The target was the cell division protein ZapC from Aliivibrio salmonicida.

Target sequence: MLKPSDTWSWYYDNKAQSLMLDLGMDMVFCVNLSPKVLINSAFDDCKFSVDDASAYQMFVEHISYLPLSEPRKVELALNCVAARRFHKPMLPKSWFFETQGAGYYPEEGEIVSLKNDLGEGHFIIVENYECASMCMLVDMDAFALNPTKYMAFCEPIKVMNDRMAKMQVVNSSYYALVG

Starting nanobody, numbered sequentially along its chain: EVQLVESGGGVVQPGRSLRLSCAASGFYIQFFEMHWVRQAPGKGLEWIGYIDFDGDTEYNPSLKSLVTISRDDSTNTLYLQMNSLRAEDTAIYYCAKMADFKSFFRSRRGRDYWGKGTLVTVSS

Modelled complex:
């Protein structure tokens, strides 16, 4: 798995209109966030901090068993770090999802299930707020929010925690033990 | 610095198989679309195929049954397996890293990189 270096740095590329992470060597990463959702500090150069590296390692550890290639796991983890650090505050969009219980407090990095009448999707918890969490789709297939609106891999959404269920799946594709 | 070094070329009899290698440095090949291209004497470049970061391959339809592209991420090495070689397969074989401006992982310099090639001669 790609390991952070103290030479990694965030910068905003005006030509690409994208937040970027300089990975050293001949590699850069293009963050999957619209400039409109970025806080002001995202537009200034800054280092990939110790806190960023810690979050990256935590996300990588939680996703290691997913049926994703290493580049896709790195893409997901780096987008989680970027969203955690640079995303503007979000309003919950819980109406797209069914309630699945109460009293659940998901941990950062945990993979949860969200569902509606069109299907079920799997999401990593990027950041947990008191009653809601920012999460990010980990499925490669598009997830339908409704018949005309879809989410793609690595797309973030904020949802009330009462819509989330722990993954208790015994199939080999998306297996996690409930702690 | 990006470098691509092909090897495994040489003289081979018709009907035999050959495996070419491309050792890469300066980047990790698993994050990029990697290509094999060949050039027969006196002819233009002919695309053979690619492997992408998901491990999916695509091949030139005229060569699809004869070639297989693979990689070893632990050694940062790209491979081309060629079977049932014919005299017309005599060429210089190149590996290439292509710039992809739509990918989330990109080359810093925004350019393609090519190896120097390895010569395969199919001769009885």
């Amino acid at each position: 798995m790609l390991k952070p270096s103290d030479t990694w740095s965030w910068y905003y590329d005006n030509k690409a209109q994208s937040l970027m992470l300089d990975l050293g060597m001949d590699m850069v990463f293009c963050v999957n966030l619209s400039p409109k959702v970025l806080i002001n500090s995202a537009f200034d150069d800054c280092k990939f901090s110790v806190d960023d590296a810690s979050a990256y390692q935590m996300f990588v550890e939680h996703i290691s068993y997913l049926p994703l290639s290493e580049p896709r796991k790195v893409e997901l983890a780096l987008n989680c770090v970027a969203a955690r650090r640079f995303h503007k505050p979000m309003l919950p969009k819980s109406w797209f999802f069914e309630t699945q219980g109460a009293g659940y407090y998901p941990e950062e990095g945990e993979i949860v299930s969200l569902k509606n009448d069109l299907g079920e999707g799997h999401f990593i918890i990027v950041e947990n707020y008191e009653c809601a969490s920012m999460c990010m789709l980990v499925d490669m297939d598009a997830f339908a929010l409704n018949p005309t609106k879809y989410m793609a891999f690595c797309e973030p959404i904020k949802v009330m925690n009462d819509r989330m269920a722990k993954m208790q799946v015994v199939n080999s594709s998306y297996y996690a033990l409930v702690g | 610095e990006v470098q691509l070094v092909e090897s495994g070329g040489g003289v081979v009899q018709p009907g035999r198989s050959l495996r070419l290698s491309c050792a890469a440095s300066g980047f990790y090949i698993q994050f990029f679309e990697m290509h094999w291209v060949r050039q027969a004497p006196g002819k233009g470049l002919e695309w053979i195929g690619y492997i992408d970061f998901d491990g999916d391959t695509e091949y030139n339809p005229s060569l699809k049954s004869l070639v297989t592209i693979s990689r070893d991420d632990s050694t940062n090495t790209l491979y081309l397996q060629m079977n049932s070689l014919r005299a017309e397969d005599t060429a210089i074989y190149y590996c290439a890293k292509m710039a992809d401006f739509k990918s989330f992982f990109r080359s810093r310099r925004g350019r393609d990189y090519w190896g120097k090639g390895t010569l395969v001669t199919v001769s009885s």

All structures and effects on binding described here were computed by a predictive model, not measured in a laboratory.

The first variant combined Y28W in CDR1 with R106M in CDR3 and was a poorer predicted binder than the starting design. Trp28 still lay against target Met25 and Met27 but lost the tyrosine's contact with Leu2. Met106 kept the backbone hydrogen bond to target Val28 and added nonpolar contacts there and at Met20. These gains apparently did not offset losses elsewhere, including the salt bridge from binder Lys97 to target Asp26.

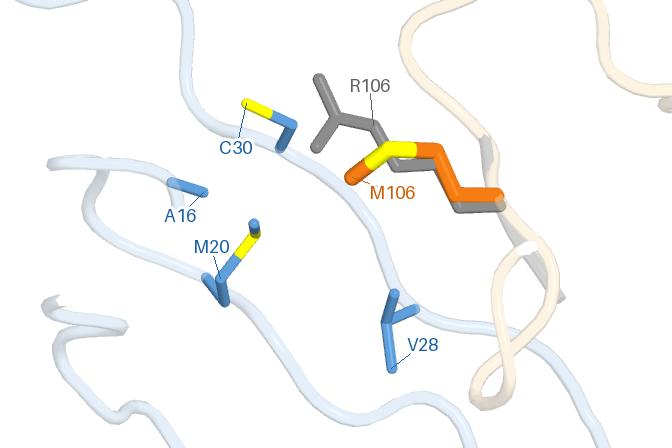
R106M beside Ala16, Met20, Val28 and Cys30, with the old side chain gray, the new one orange and target residues blue. These views use one predicted model apiece and draw its polar contacts as dashes; the discussion ignores those that don't recur across predictions.

Three CDR3 substitutions in the starting design, F101E, S103G and R109P, were predicted to impair binding. None of these positions held the target firmly before or after, yet binder Tyr28 lost target Leu2 and Met27. Glycine loosens a backbone and proline restricts it, so the effect may have come through loop shape.

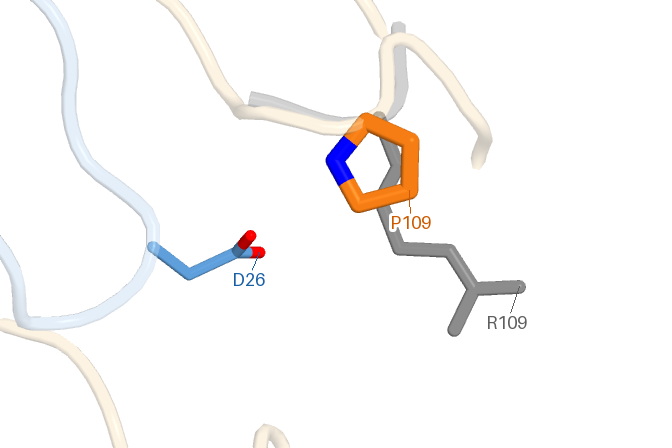
R109P near target Asp26.

Pairing Q30E with S107D gave a slightly poorer predicted binder. Glu30 still rested on target Pro71 but brought a negative charge near Glu70, while Asp107 gave up the serine's hydrogen bond to target Asp26. Both new carboxylates faced acidic neighbors, making mild repulsion plausible.

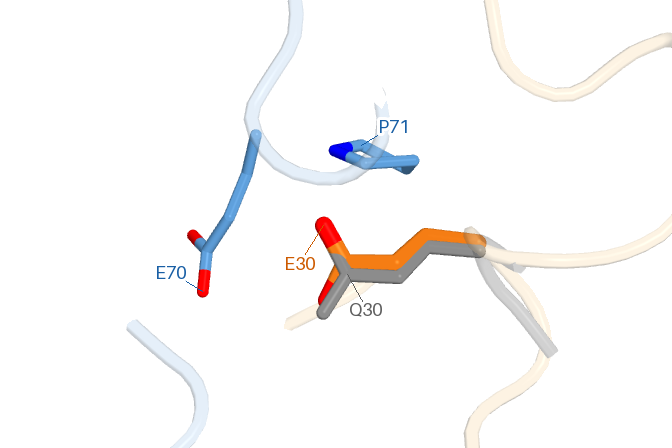
Q30E beside target Glu70 and Pro71.

F53I in CDR2, together with R108K in CDR3, was predicted to improve binding, and this became the best design so far. Ile53 retained contact with target Pro71 and Arg72 and added a hydrogen bond from its backbone to Ser69. Lys108 preserved the salt bridge to target Asp22 and the hydrogen bond to the Met25 backbone, while extending its packing from Asp26 alone to the stretch from Met25 to Val28. The slimmer side chains may have fitted more closely, though neither substitution was tested alone.

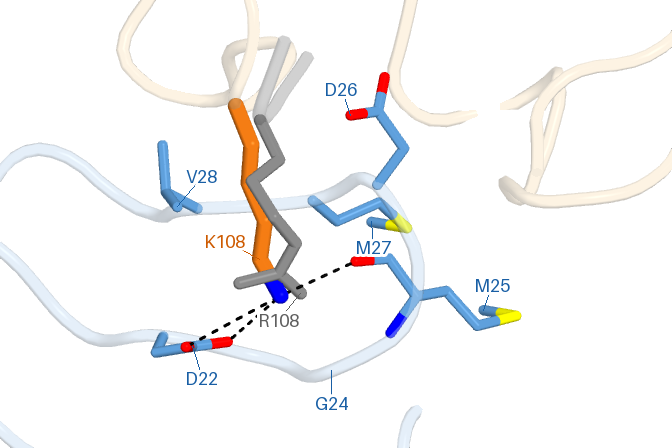
R108K among target Asp22 and Gly24 through Val28.

Adding S107L while reversing those changes, through I53F and K108R, impaired predicted binding relative to the new best. Phe53 lost the bond to target Ser69, Arg108 packed less widely than lysine, and Leu107 could not replace the serine's hydrogen bond to target Asp26. The reversals probably contributed, but leucine's share was not separated.

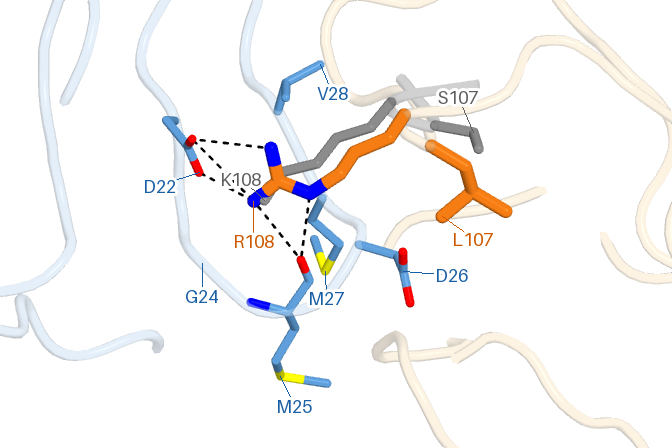
K108R and S107L with target Asp22 and Gly24 through Val28.

With F105Y and S107K, the best design so far became a far poorer predicted binder. Phe105 had nestled among target Leu23, Phe29, Pro71, Val74 and Glu75. In the shifted pose, Tyr105 left this largely nonpolar pocket and bonded to the target's Val28 backbone, while Lys107 bridged to target Asp22. These roles had belonged to binder residues 106 and 108, suggesting that the loop had slipped by one residue. An unwelcome hydroxyl, a competing lysine or both could have caused the slip.

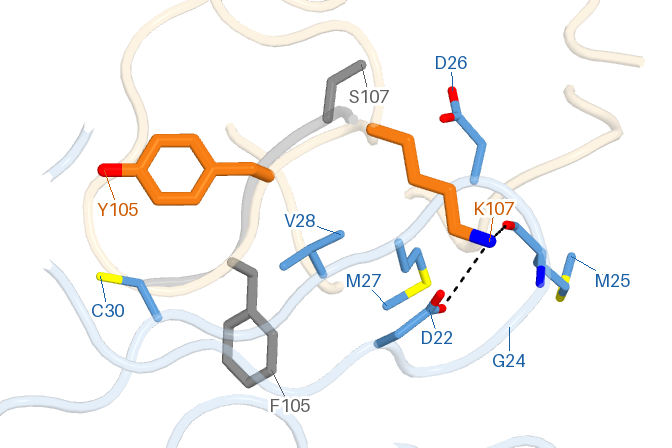
F105Y and S107K near target Asp22, Asp26, Val28 and Cys30, with the old binder overlaid on the new pose.

I53W and F104I were predicted to impair binding slightly. Trp53 kept the bond to target Ser69 but lost Arg72. Ile104 preserved the backbone hydrogen bond with target Cys30, although it no longer packed against Cys30 or Asn32. The surviving backbone bonds may explain why the cost was small.

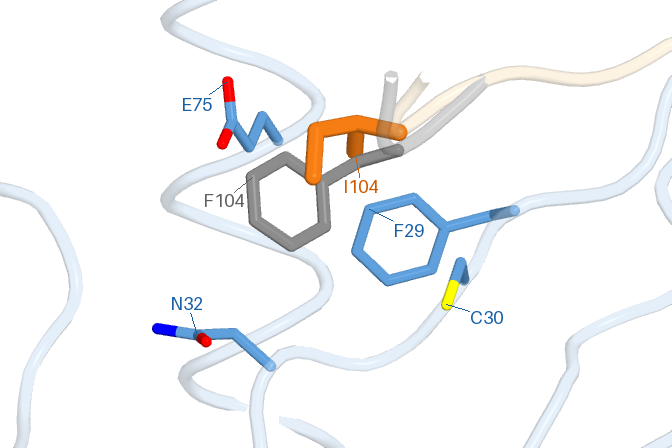
F104I beside target Phe29, Cys30, Asn32 and Glu75.

A variant carrying Q30E, S107L and K108R left predicted binding essentially unchanged. Glu30 stayed on target Pro71, Leu107 lost the hydrogen bond to target Asp26, and Arg108 maintained the salt bridge to target Asp22. The same two CDR3 substitutions had fared worse alongside I53F, suggesting a benefit from Ile53, Glu30 or both.

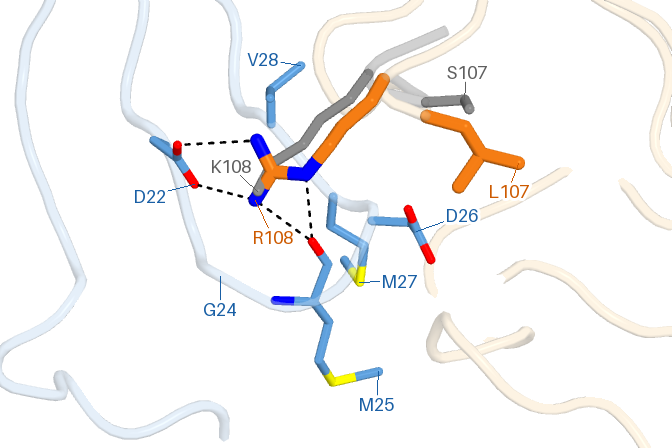
K108R and S107L facing target Asp22 and Gly24 through Val28.

Y28I, I53P and S107P together made a poorer predicted binder. Ile28 held target Met25 and Met27 but not Leu2. Pro53 lost the bond to target Ser69 and the contact with Arg72, and Pro107 lost the bond to target Asp26. Proline has neither a backbone amide hydrogen nor a hydroxyl, which could account for both missing bonds.

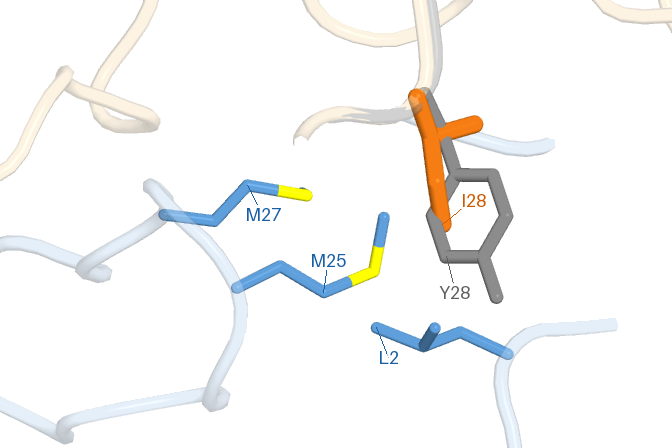
Y28I with target Leu2, Met25 and Met27.

The pair Q30Y and K108L was predicted to impair binding severely. Tyr30 added contact with target Glu70, but Leu108, though still attached through its backbone, lost the salt bridge to target Asp22 and the hydrogen bond to Met25. Removing the positive charge from this acidic site was the likelier cause.

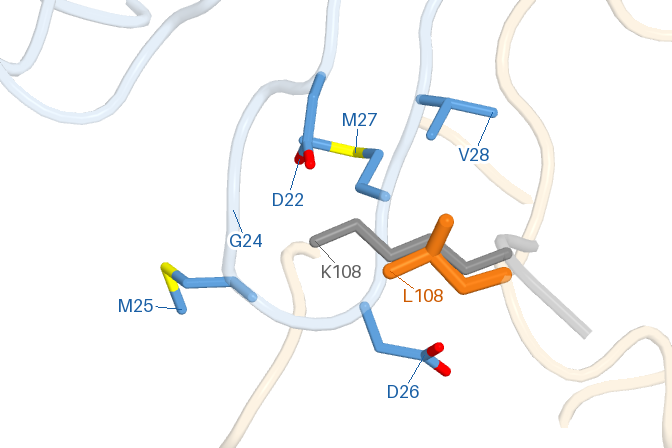
K108L among target Asp22 and Gly24 through Val28.

D54Q with K108Y also gave a far poorer predicted binder. Gln54 in CDR2 still touched target Arg72 but could not form the aspartate's salt bridge. Tyr108 packed broadly and formed hydrogen bonds to target Asp22 and Gly24, yet these neutral contacts seemed a poor exchange for the lost charge pairs.

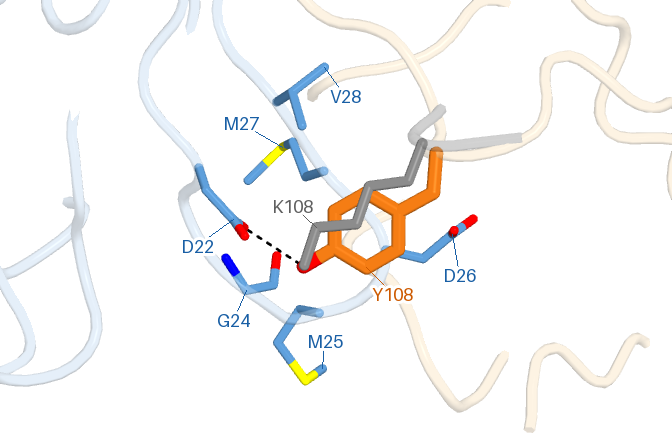
K108Y beside target Asp22 and Gly24 through Val28.

When K108Y was combined with F105L, predicted binding was again greatly impaired. Tyr108 no longer engaged target Asp22 at all, and Leu105 retained only target Phe29 from the pocket that phenylalanine had filled. The loop appeared to have lost both a charged and a nonpolar anchor.

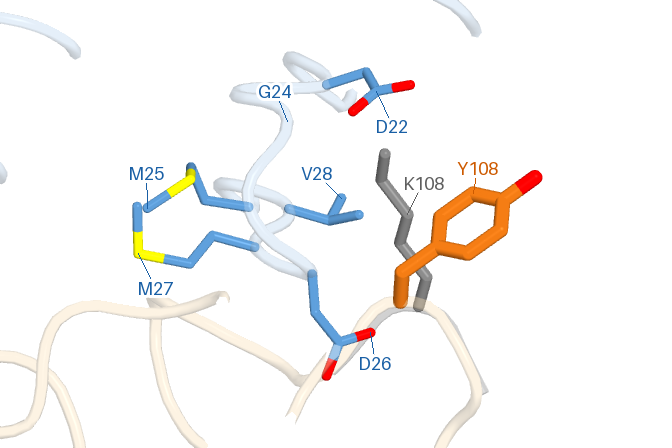
K108Y with target Asp22 and Gly24 through Val28.

F27W and F105L were predicted to impair binding. Trp27 in CDR1 spread from target Met27 onto Met25 and Asp26, but Leu105 reached only target Met27 and Phe29, losing Leu23 and the helix bearing Val74. Leucine seemed too small to span the pocket. The penalty was milder than in the preceding variant, plausibly because binder Lys108 remained.

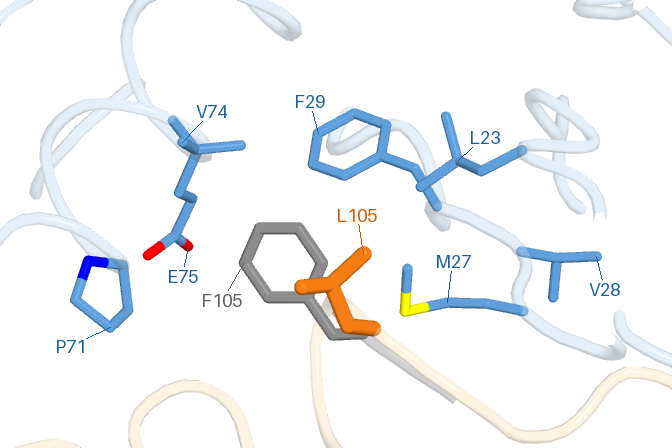
F105L among target Leu23, Met27, Phe29, Pro71, Val74 and Glu75.

Q30E with F104P yielded a slightly better predicted binder, which became the best design so far. Pro104 kept the backbone bond with target Cys30 and contacts with Phe29 and Glu75, while shedding the packing against Cys30 and Asn32. Glu30 remained on target Pro71 despite the nearby charge of Glu70. The contacts did not explain the gain, though proline may have steadied CDR3 in its bound shape.

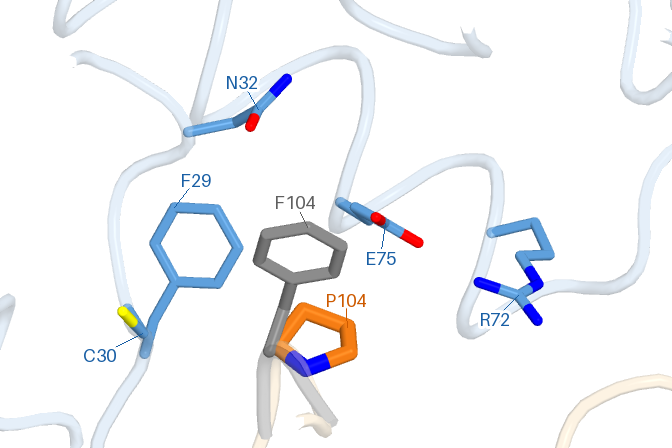
F104P beside target Phe29, Cys30, Asn32, Arg72 and Glu75.

Introduced into that design, F27K, F31L and F105V were predicted to impair binding greatly. Lys27 only grazed target Met27, and Leu31 kept target Pro71 but lost Leu2, Met27 and Val74. Val105 touched the target's strands without reaching its helix. Removing three aromatic rings probably left the nonpolar center of the interface underfilled.

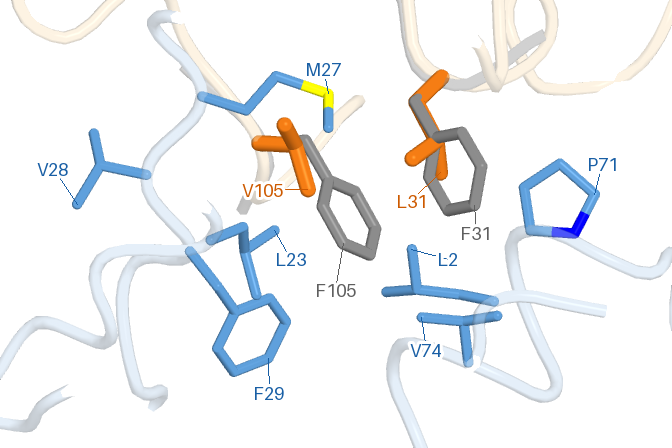
F105V and F31L among target Leu2, Leu23, Met27, Phe29, Pro71 and Val74.

Y28I, M98L and S107L made no appreciable difference to predicted binding. Ile28 lost target Leu2 but kept both methionines, Leu107 exchanged a hydrogen bond for packing against target Asp26, and binder position 98 had no lasting contact either way. The salt bridge from binder Lys97 to target Asp26 also disappeared, suggesting that these interactions were dispensable.

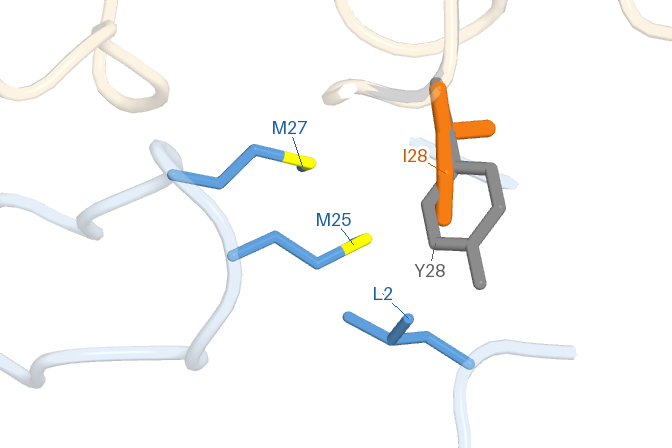
Y28I near target Leu2, Met25 and Met27.

Y28I and S107L, this time with E58K in CDR2, were predicted to improve binding slightly, and all three were carried forward. Ile28 again lay on target Met25 and Met27, while Leu107 only brushed target Asp26 and Met27. Like the glutamate before it, Lys58 made no persistent contact. A more positive binder might suit this acidic surface, but the contacts offered no clear explanation.

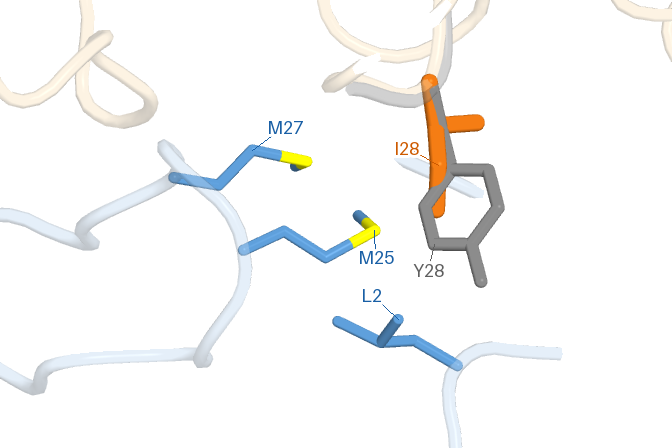
Y28I alongside target Leu2, Met25 and Met27.

Adding M98L and G110D to the best design so far left predicted binding about the same, and neither was kept. Both CDR3 positions lacked stable target contacts before and after, consistent with the neutral result.

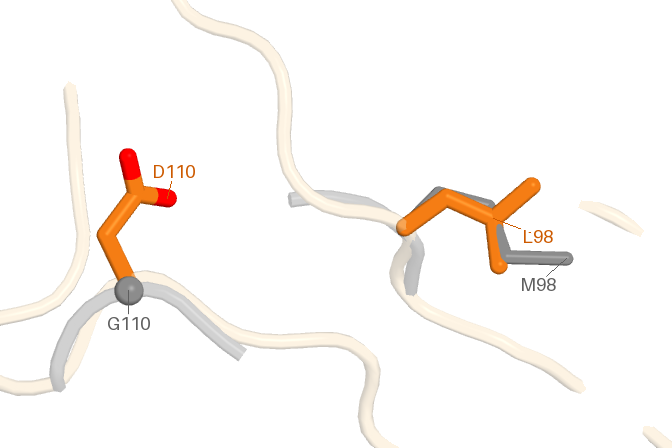
M98L and G110D, with no target residue close enough to be drawn.

E30K with I53V was neither a better nor a poorer predicted binder and was set aside. Lys30 traded contact with target Pro71 for a salt bridge to Glu70, while Val53 reproduced isoleucine's contacts with target Ser69 and Pro71. The new charge pair may simply have balanced the lost packing.

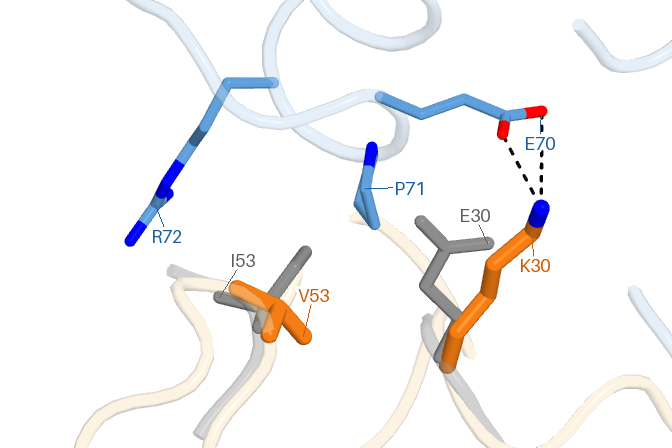
I53V and E30K near target Glu70, Pro71 and Arg72.

The best design overall carried Y28I, Q30E, F53I, E58K, F104P, S107L and R108K. It was a far better predicted binder than the starting nanobody, and its interface was modelled with confidence.

Final sequence: EVQLVESGGGVVQPGRSLRLSCAASGFIIEFFEMHWVRQAPGKGLEWIGYIDIDGDTKYNPSLKSLVTISRDDSTNTLYLQMNSLRAEDTAIYYCAKMADFKSPFRLKRGRDYWGKGTLVTVSS

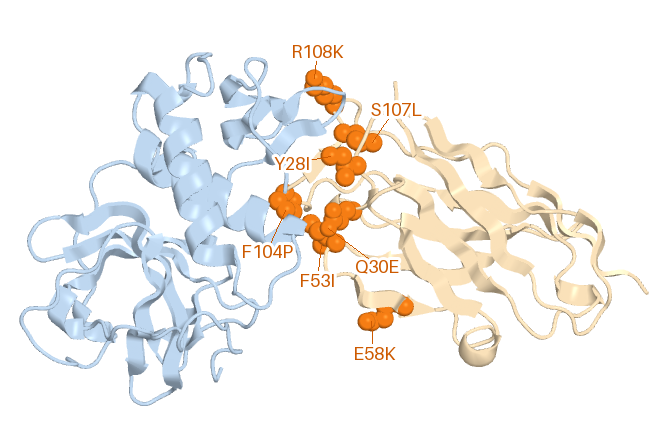
The final complex, with the target pale blue, the binder pale orange and side chains that differ from the start as orange spheres.

The predictions favored a binder whose CDR3 backbone paired with target Asp26, Val28 and Cys30 and presented two anchors. One was phenylalanine at 105, spanning the pocket between the target's strands and helix. The other was a positive side chain at 108 facing target Asp22, with lysine in the best design and arginine workable. Around them, binder Phe27, Phe31 and Phe32 covered target Met27, and binder Asp54 paired with target Arg72, although their separate contributions were not isolated. A branched aliphatic residue suited binder position 53, proline suited 104, and positions 28, 30 and 107 accepted more than one kind of side chain.

Predicted binding suffered whenever a variant removed the charge at 108 or replaced Phe105 with tyrosine or a smaller residue. It also suffered in combinations that stripped the CDR1 phenylalanines at 27 and 31, placed a competing lysine at 107, or put proline at 53, 107 or 109. Extra contacts elsewhere did not compensate for losing either anchor.